# Mutating a minibinder against a phage head-tail adapter protein

Target, a phage head-tail adapter protein: MNHRFNTPLSVYRVTGKKDSDDLFSDRKSTKAGDYKCFVVKTETSEKTDEKPVLYIIKKTIGLLKSADVKLSDEILLLGRRYLVIDMIPRRYWREIQAACEVKGSERS

Starting minibinder: SELDRILTRAEAEKNLADLNEMAAKVSDPEALADYREFRRKVEAGEPVTLYNFMNAAKLLQFEIEAQQ

In silico complex, binder last:
Amino acid sequence: MNHRFNTPLSVYRVTGKKDSDDLFSDRKSTKAGDYKCFVVKTETSEKTDEKPVLYIIKKTIGLLKSADVKLSDEILLLGRRYLVIDMIPRRYWREIQAACEVKGSERS
Amino acid sequence: SELDRILTRAEAEKNLADLNEMAAKVSDPEALADYREFRRKVEAGEPVTLYNFMNAAKLLQFEIEAQQ
């Protein structure tokens, strides 16, 4: 399978600023950049919960080392928003791990 | 985007040297295809982009890892 560095990805950075009384837009975010990436792998795991059943989707994603991405950034990738939870340097690119929760209604 | 940037001559030659080192460990022709095209262009003096390099490096690295 020959994936290329051609999948669009947007990075959003949540500022540390809080609107102290505004829980509805909890945090401001700014777009840190738009990049092309490749998805190394996708892992899905079940998060045990009484109702509804939740799944964690974790993606390992390759990016240019120059991409402005940090832990706790959010990414928009293939229509879904993920939280950046880890970063792993590689020789020629940077790998990030990003995760989101999805409802079990998408179980196969 | 940055991936469309054309590498300078110095960058292309350095990056080719790195790819040559990796390619010496790889025999699968599909894993070598992007590397061979990158090498051909650099040796012919044709422009290469960062995208060309990154795809070649990615395929070589994944094949090396799969051999372990």

All structures here are computed rather than measured, and each outcome comes from comparing how the predicted interfaces rate.

## E2R and M54F

Mutating the binder with E2R and M54F is predicted to diminish binding sharply. In the starting design, loop residue E2 touches target L64 and hydrogen bonds to target S66, while M54, on helix 3, nestles against target F5, L64 and W93. The variant has no reliable placement, so its contacts are unknown. Reversing a charge or crowding that hydrophobic patch with a rigid ring could be responsible. The starting design remains the current lead.

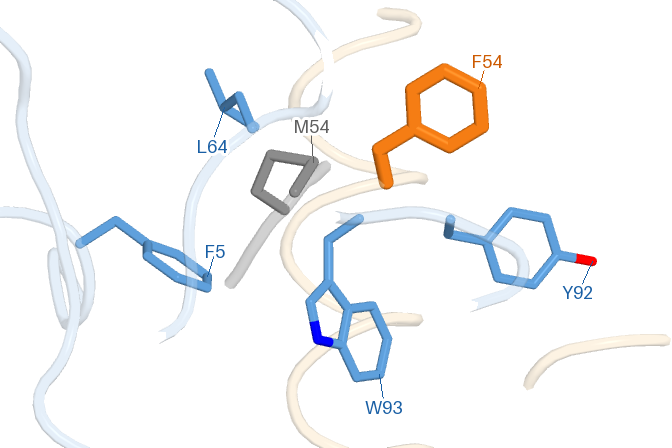
M54F with target F5, L64, Y92 and W93, showing the old side chain in gray, the new one in orange and target residues in blue. Here and below, any dashes link polar atoms that lie close in one sampled model; only those that persist from model to model count as bonds in the text.

## L3I and D18A

With L3I and D18A, predicted affinity is far lower. The binder's loop residue L3 normally rests on target K36 and L64, and D18, on helix 1, touches and hydrogen bonds to target Y92. No dependable complex emerges. Alanine cannot make that hydrogen bond, a plausible cost, though isoleucine's different branching may also matter.

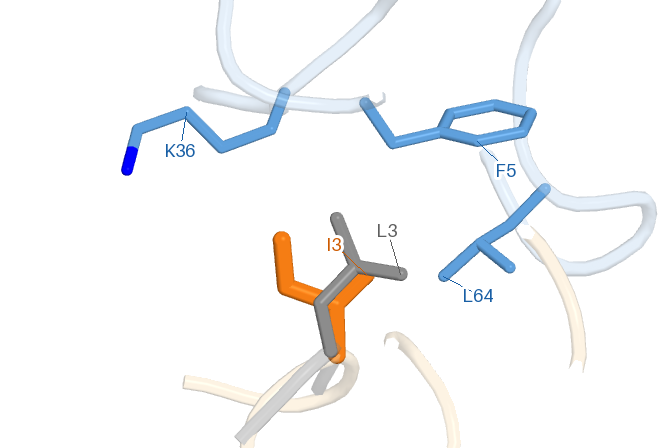
L3I, overlaid on the earlier design's pose, with target F5, K36 and L64.

## Y51E and K58F

The helix 3 mutations Y51E and K58F leave computed binding about the same, and neither is kept. Binder position 51 exchanges packing against target R4 and F5 for a hydrogen bond to target H3. Phenylalanine at 58 retains target F38 and W93 and reaches V40, but gives up lysine's contact with F5 and its hydrogen bond to the H3 backbone.

Elsewhere, binder L3 leaves target K36, binder M54 leaves target W93, and binder N55 loses its hydrogen bond to the target F5 backbone. Gains and losses may simply cancel.

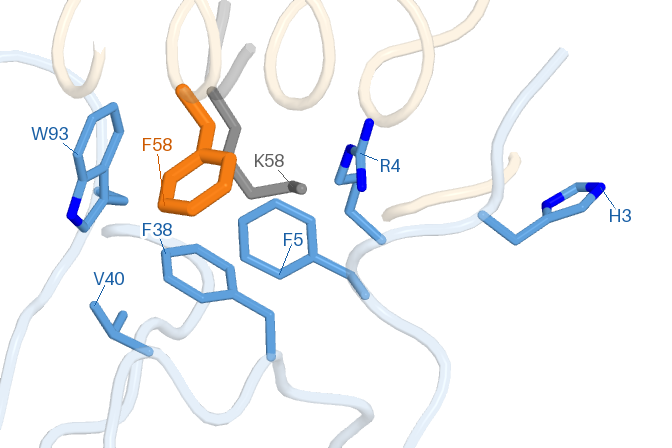
K58F among target H3, R4, F5, F38, V40 and W93.

## D34E and F62D

Computed binding goes down with D34E and F62D. In the current lead, D34 on helix 2 forms a salt bridge with target R4, and F62 on helix 3 lies against target F38, V40 and W93. The variant's position is uncertain. Glutamate preserves the charge at 34, so the likelier problem is a charged aspartate facing a hydrophobic surface.

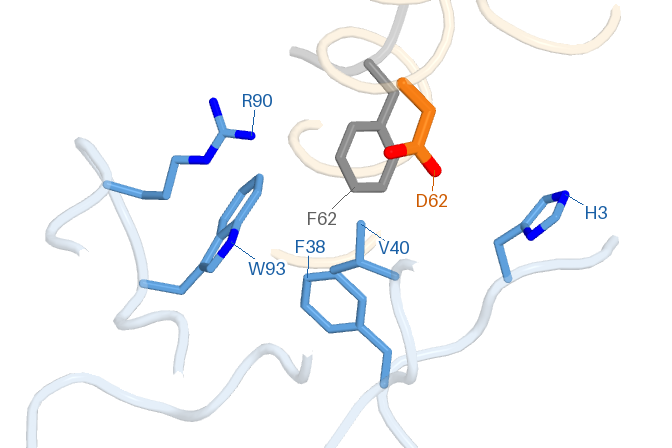
F62D beside target H3, F38, V40, R90 and W93.

## M54W and N55S

Together, M54W and N55S are predicted to diminish binding. Binder M54 fits against target F5, L64 and W93, while its neighbor N55 touches target R4 and hydrogen bonds to the F5 backbone. The new contacts cannot be assigned with confidence, but tryptophan may be too bulky, and serine too short to make the same bond.

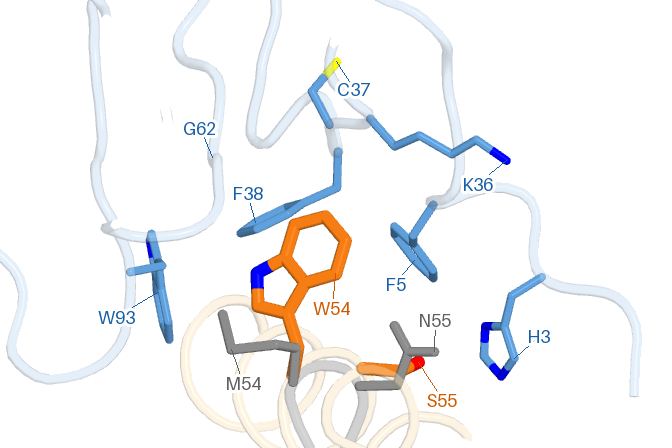
M54W and N55S with target H3, F5, K36, C37, F38, G62 and W93.

## D18M and L50W

Predicted affinity is much lower for D18M with L50W. Methionine cannot reproduce binder D18's hydrogen bond to target Y92, and tryptophan adds considerable bulk where L50, on helix 3, meets target L64. Either could hurt, and without a trustworthy model of the complex both remain guesses.

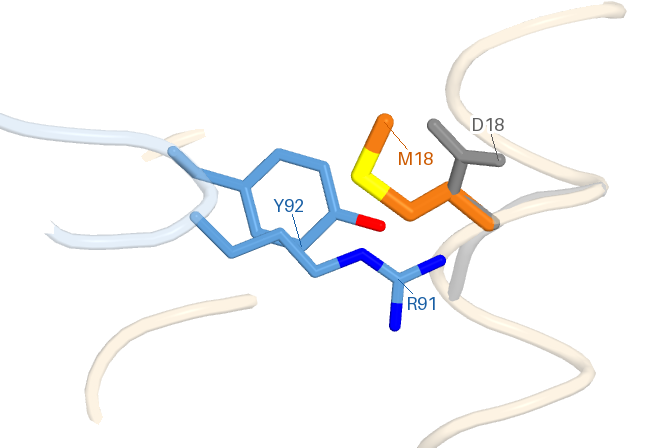
D18M, superimposed on the earlier design's pose, with target R91 and Y92.

## F53I and N55V

F53I and N55V send computed binding down. On the binder's helix 3, they remove the ring that leans on target Y92 and the amide that bonds to the target F5 backbone. Where this variant sits is unclear, though losing either interaction could account for the drop.

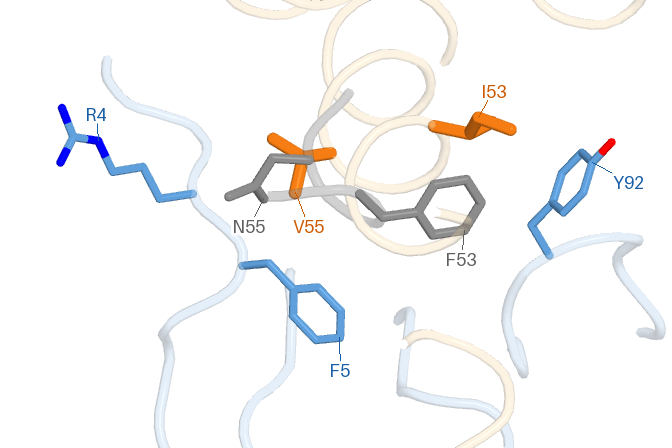
N55V and F53I near target R4, F5 and Y92.

## Y51V and F53Y

A variant carrying Y51V and F53Y has lower predicted affinity. Binder Y51 ordinarily covers target R4 and F5, and binder F53 meets target Y92. The prediction leaves the new arrangement unresolved. Valine may offer too little surface at 51, or the added hydroxyl at 53 may be hard to accommodate.

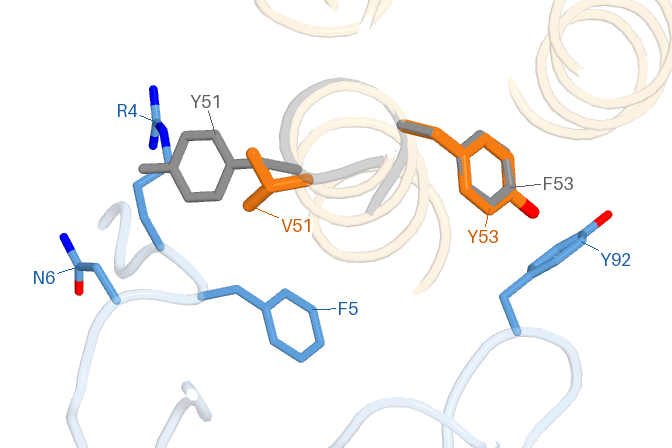
Y51V and F53Y, placed on the earlier design's pose, with target R4, F5, N6 and Y92.

## L3Y and E65D

Pairing L3Y with E65D is predicted to diminish binding. Binder L3 sits against target K36 and L64, while E65, late in helix 3, makes a salt bridge with target R90. The variant finds no convincing orientation. Tyrosine might crowd the leucine's site, and the shorter aspartate might struggle to reach the arginine.

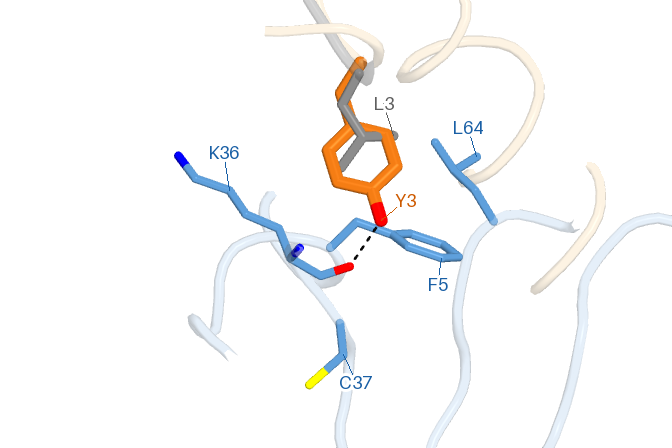
L3Y alongside target F5, K36, C37 and L64.

## F53V and F62Y

With F53V and F62Y, computed binding goes down, so the starting design is still the current lead. Valine removes the binder's ring beside target Y92, and tyrosine adds a polar hydroxyl where F62 meets target F38, V40 and W93. Both could weaken hydrophobic packing, although the modelled complex is too uncertain to show it.

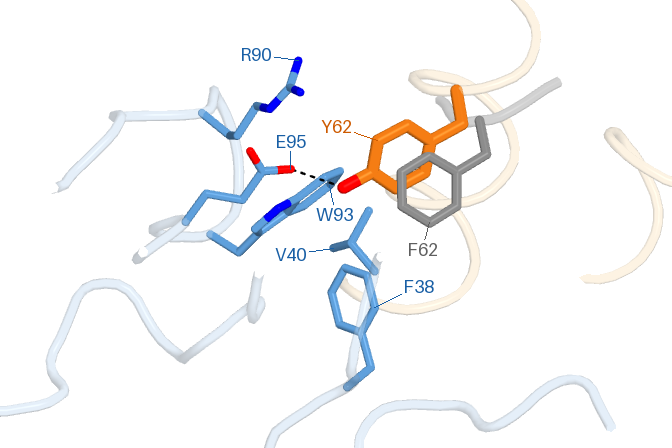
F62Y with target F38, V40, R90, W93 and E95.

## A57V and F62M

A57V and F62M, both on helix 3, are predicted to boost binding greatly. Like the alanine before it, binder V57 rests against target Y92. Binder M62 only grazes target F38 and V40 and lacks phenylalanine's contact with W93. Meanwhile, binder L3 picks up target F5, binder Y51 leaves target R4, and binder K58 leaves target F5.

Valine may fill the space beside Y92 better, and flexible methionine may let the helix settle, but the contacts do not fully explain so large a gain. Both mutations enter the current lead.

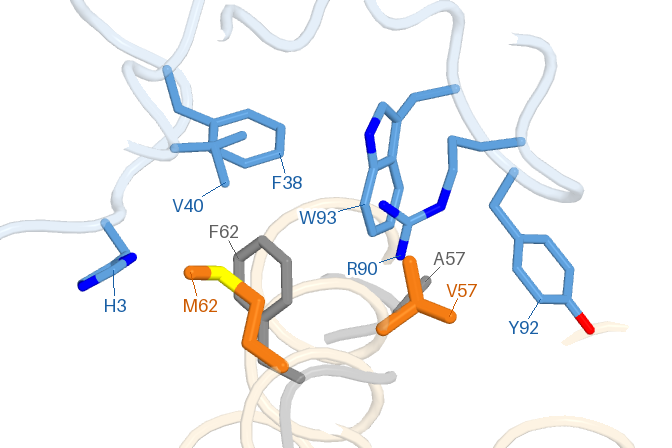
F62M and A57V with target H3, F38, V40, R90, Y92 and W93.

## N55E and K58F

Adding N55E and K58F makes predicted affinity far lower, and neither is kept. The binder shifts on the target. Position 55 abandons target R4 and the F5 backbone for Y92 and W93. Position 58 moves from target H3, R4, F38 and W93 to F5, L64 and Y92, losing its hydrogen bond to the H3 backbone. Those backbone bonds may have helped keep helix 3 aligned.

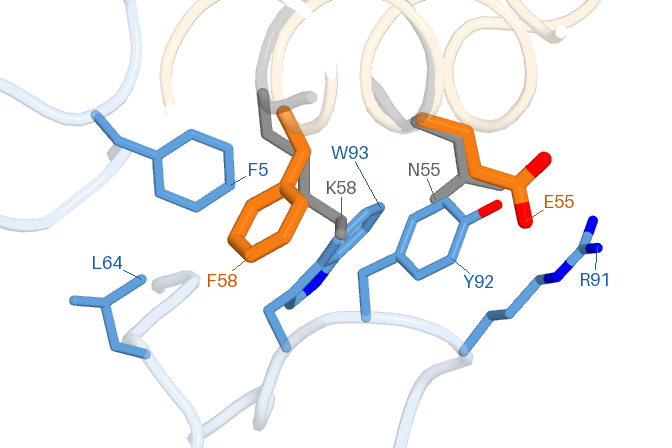
K58F and N55E, with the old binder overlaid on the new pose, near target F5, L64, R91, Y92 and W93.

## D34E and K58W

Computed binding goes up with D34E and K58W, and this variant becomes the current lead. Binder E34 keeps the salt bridge to target R4 and now also lies against that residue. W58 retains target F38 and W93 while giving up lysine's contacts with H3 and R4, and binder M62 gains target W93.

A longer acid and a more hydrophobic residue at 58 could each contribute. The result also suggests that F62D was the trouble in D34E's earlier pairing.

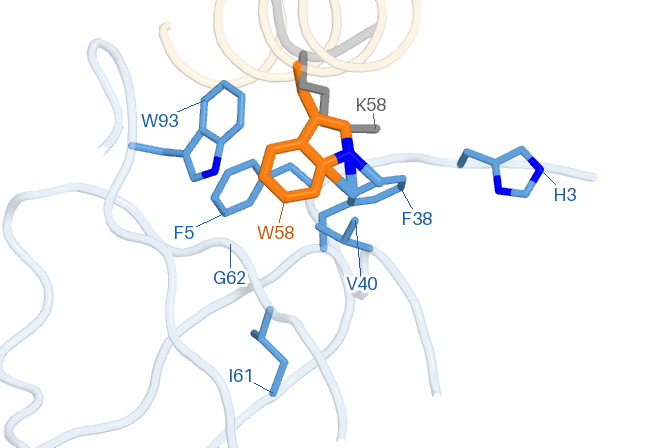
K58W among target H3, F5, F38, V40, I61, G62 and W93.

## D18A and Q61M

D18A with Q61M is predicted to diminish binding severely. In the current lead, D18 hydrogen bonds to target Y92, and Q61 on helix 3 touches target W93. The variant cannot be placed reliably. Every variant lacking D18 has fallen steeply, which points to that hydrogen bond, although each carries another mutation too.

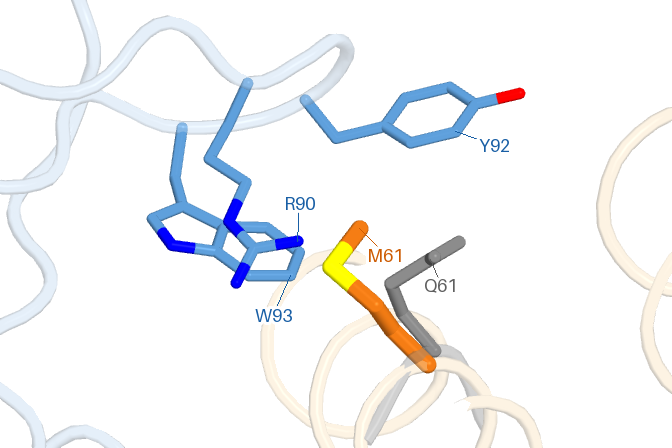
Q61M, overlaid on the earlier design's pose, with target R90, Y92 and W93.

## N55D and Q61W

For N55D and Q61W, predicted affinity is much lower. Binder D55 keeps asparagine's contacts with target R4 and the F5 backbone and adds a salt bridge to R4. W61 keeps target W93 and adds V40. However, binder M62 loses target W93, and the salt bridge between binder E65 and target R90 disappears. The bulky tryptophan may disturb this end of the helix, but the contacts only partly explain the drop.

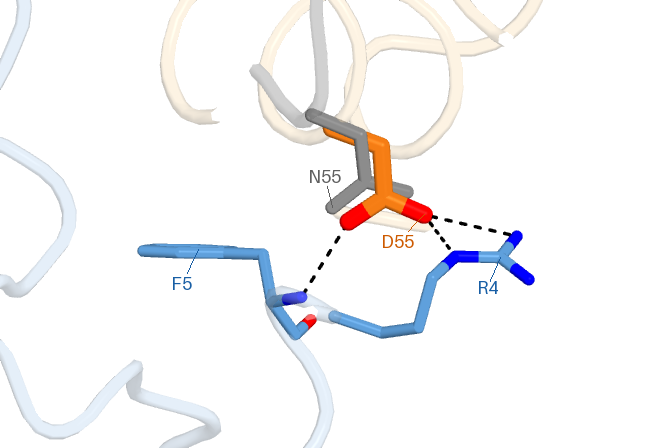
N55D beside target R4 and F5.

## P29E and W58M

P29E and W58M are predicted to boost binding, and both join the current lead. Binder position 29, on helix 2, has no consistent contact with the target before or after, so any effect there is probably indirect. M58 keeps target F38 and W93 and adds F5. Binder L59 and M62 now settle against target F38, though M62 lets go of W93. A slimmer, flexible side chain at 58 may allow its neighbors to fit more closely.

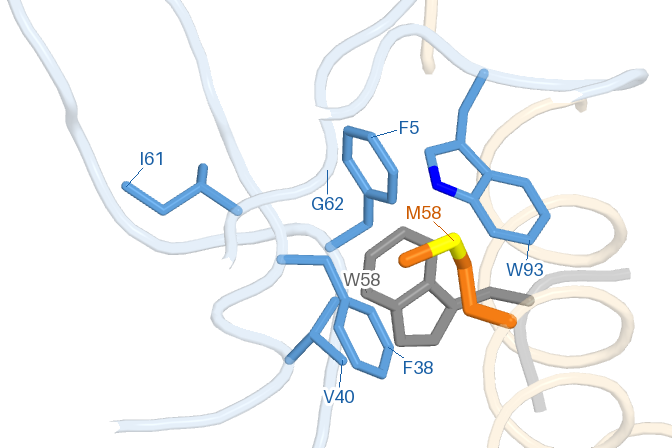
W58M with target F5, F38, V40, I61, G62 and W93.

## N55F and Q61R

Computed binding goes down steeply with N55F and Q61R. Phenylalanine cannot replace binder N55's hydrogen bond to the target F5 backbone. Arginine brings positive charge to where Q61 touches target W93, on a target loop that already carries R90 and R91. Either could be costly, but no credible arrangement is available to check.

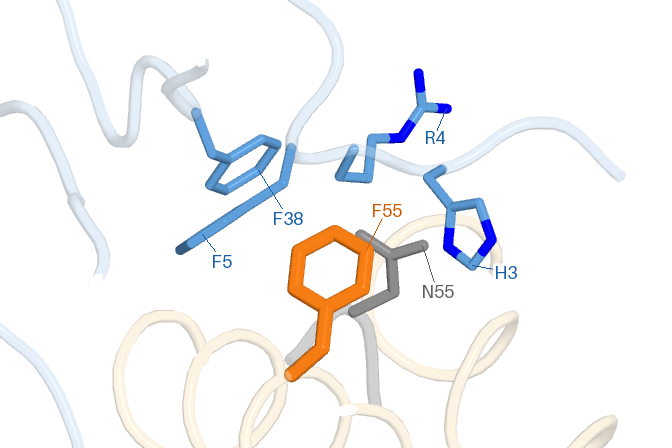
N55F near target H3, R4, F5 and F38.

## Y51D and M58F

Y51D and M58F give far lower predicted affinity, leaving the current lead in place. Binder position 51 trades target F5 for packing and a hydrogen bond with H3. Position 58 also loses target F5, keeping F38 and W93 and adding R4 and V40.

Although binder M62 regains target W93, binder E34 parts from target R4, salt bridge included, and binder N55 loses its backbone hydrogen bond. This disruption around target R4 and F5 probably outweighs the new contacts.

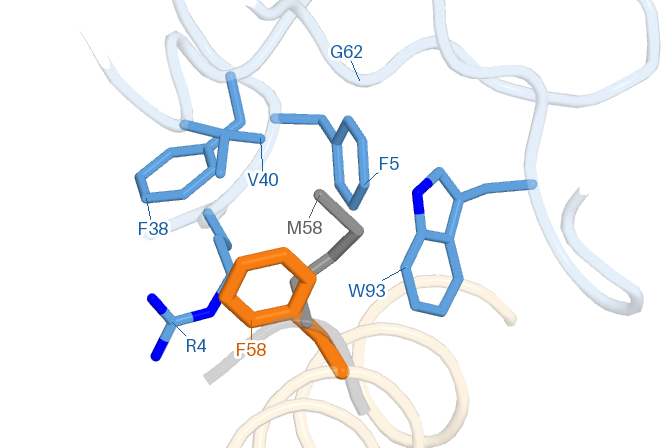
M58F among target R4, F5, F38, V40, G62 and W93.

## The design with P29E, D34E, A57V, K58M and F62M

The best design carries P29E, D34E, A57V, K58M and F62M, with position 58 reaching methionine by way of tryptophan. Its predicted affinity is far higher than the starting design's, and its interface is modelled with confidence.

Final sequence: SELDRILTRAEAEKNLADLNEMAAKVSDEEALAEYREFRRKVEAGEPVTLYNFMNAVMLLQMEIEAQQ

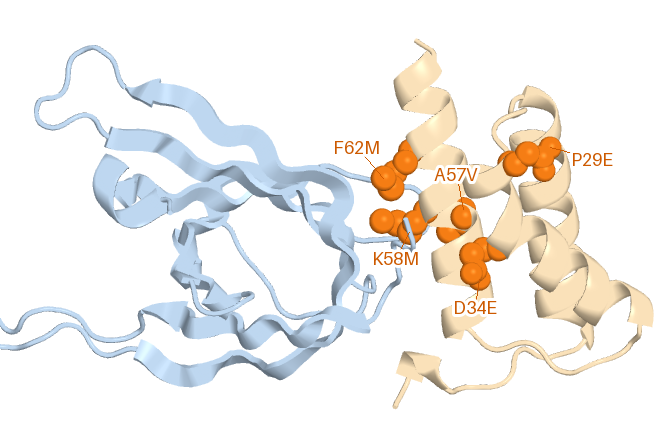
The whole final complex, with the target in pale blue, the binder in pale orange and side chains that differ from the start as orange spheres.

## What this target wants from a binder

The predictions favor a largely hydrophobic face on helix 3, covering target F5, F38, V40, L64, Y92 and W93. Binder L50, Y51, F53, M54, V57, M58, L59, Q61 and M62 supply that surface, helped by E2 and L3 in the opening loop. The preferred combination has aromatic rings at 51 and 53, a compact valine at 57 and flexible methionines at 54, 58 and 62.

Around that core, the predictions favor keeping the polar links: binder D18 to target Y92, binder N55 to the target F5 backbone, and binder E2 to target S66. Glutamates at binder positions 34 and 65 complement target R4 and R90, respectively.

They argue against replacing binder D18 or N55, putting large rings at 3, 50, 54 or 61, or introducing a charge or hydroxyl at 62. New contacts are also no guarantee of higher predicted affinity when established ones are lost elsewhere. Because the mutations come in pairs, each preference at a single position remains an inference.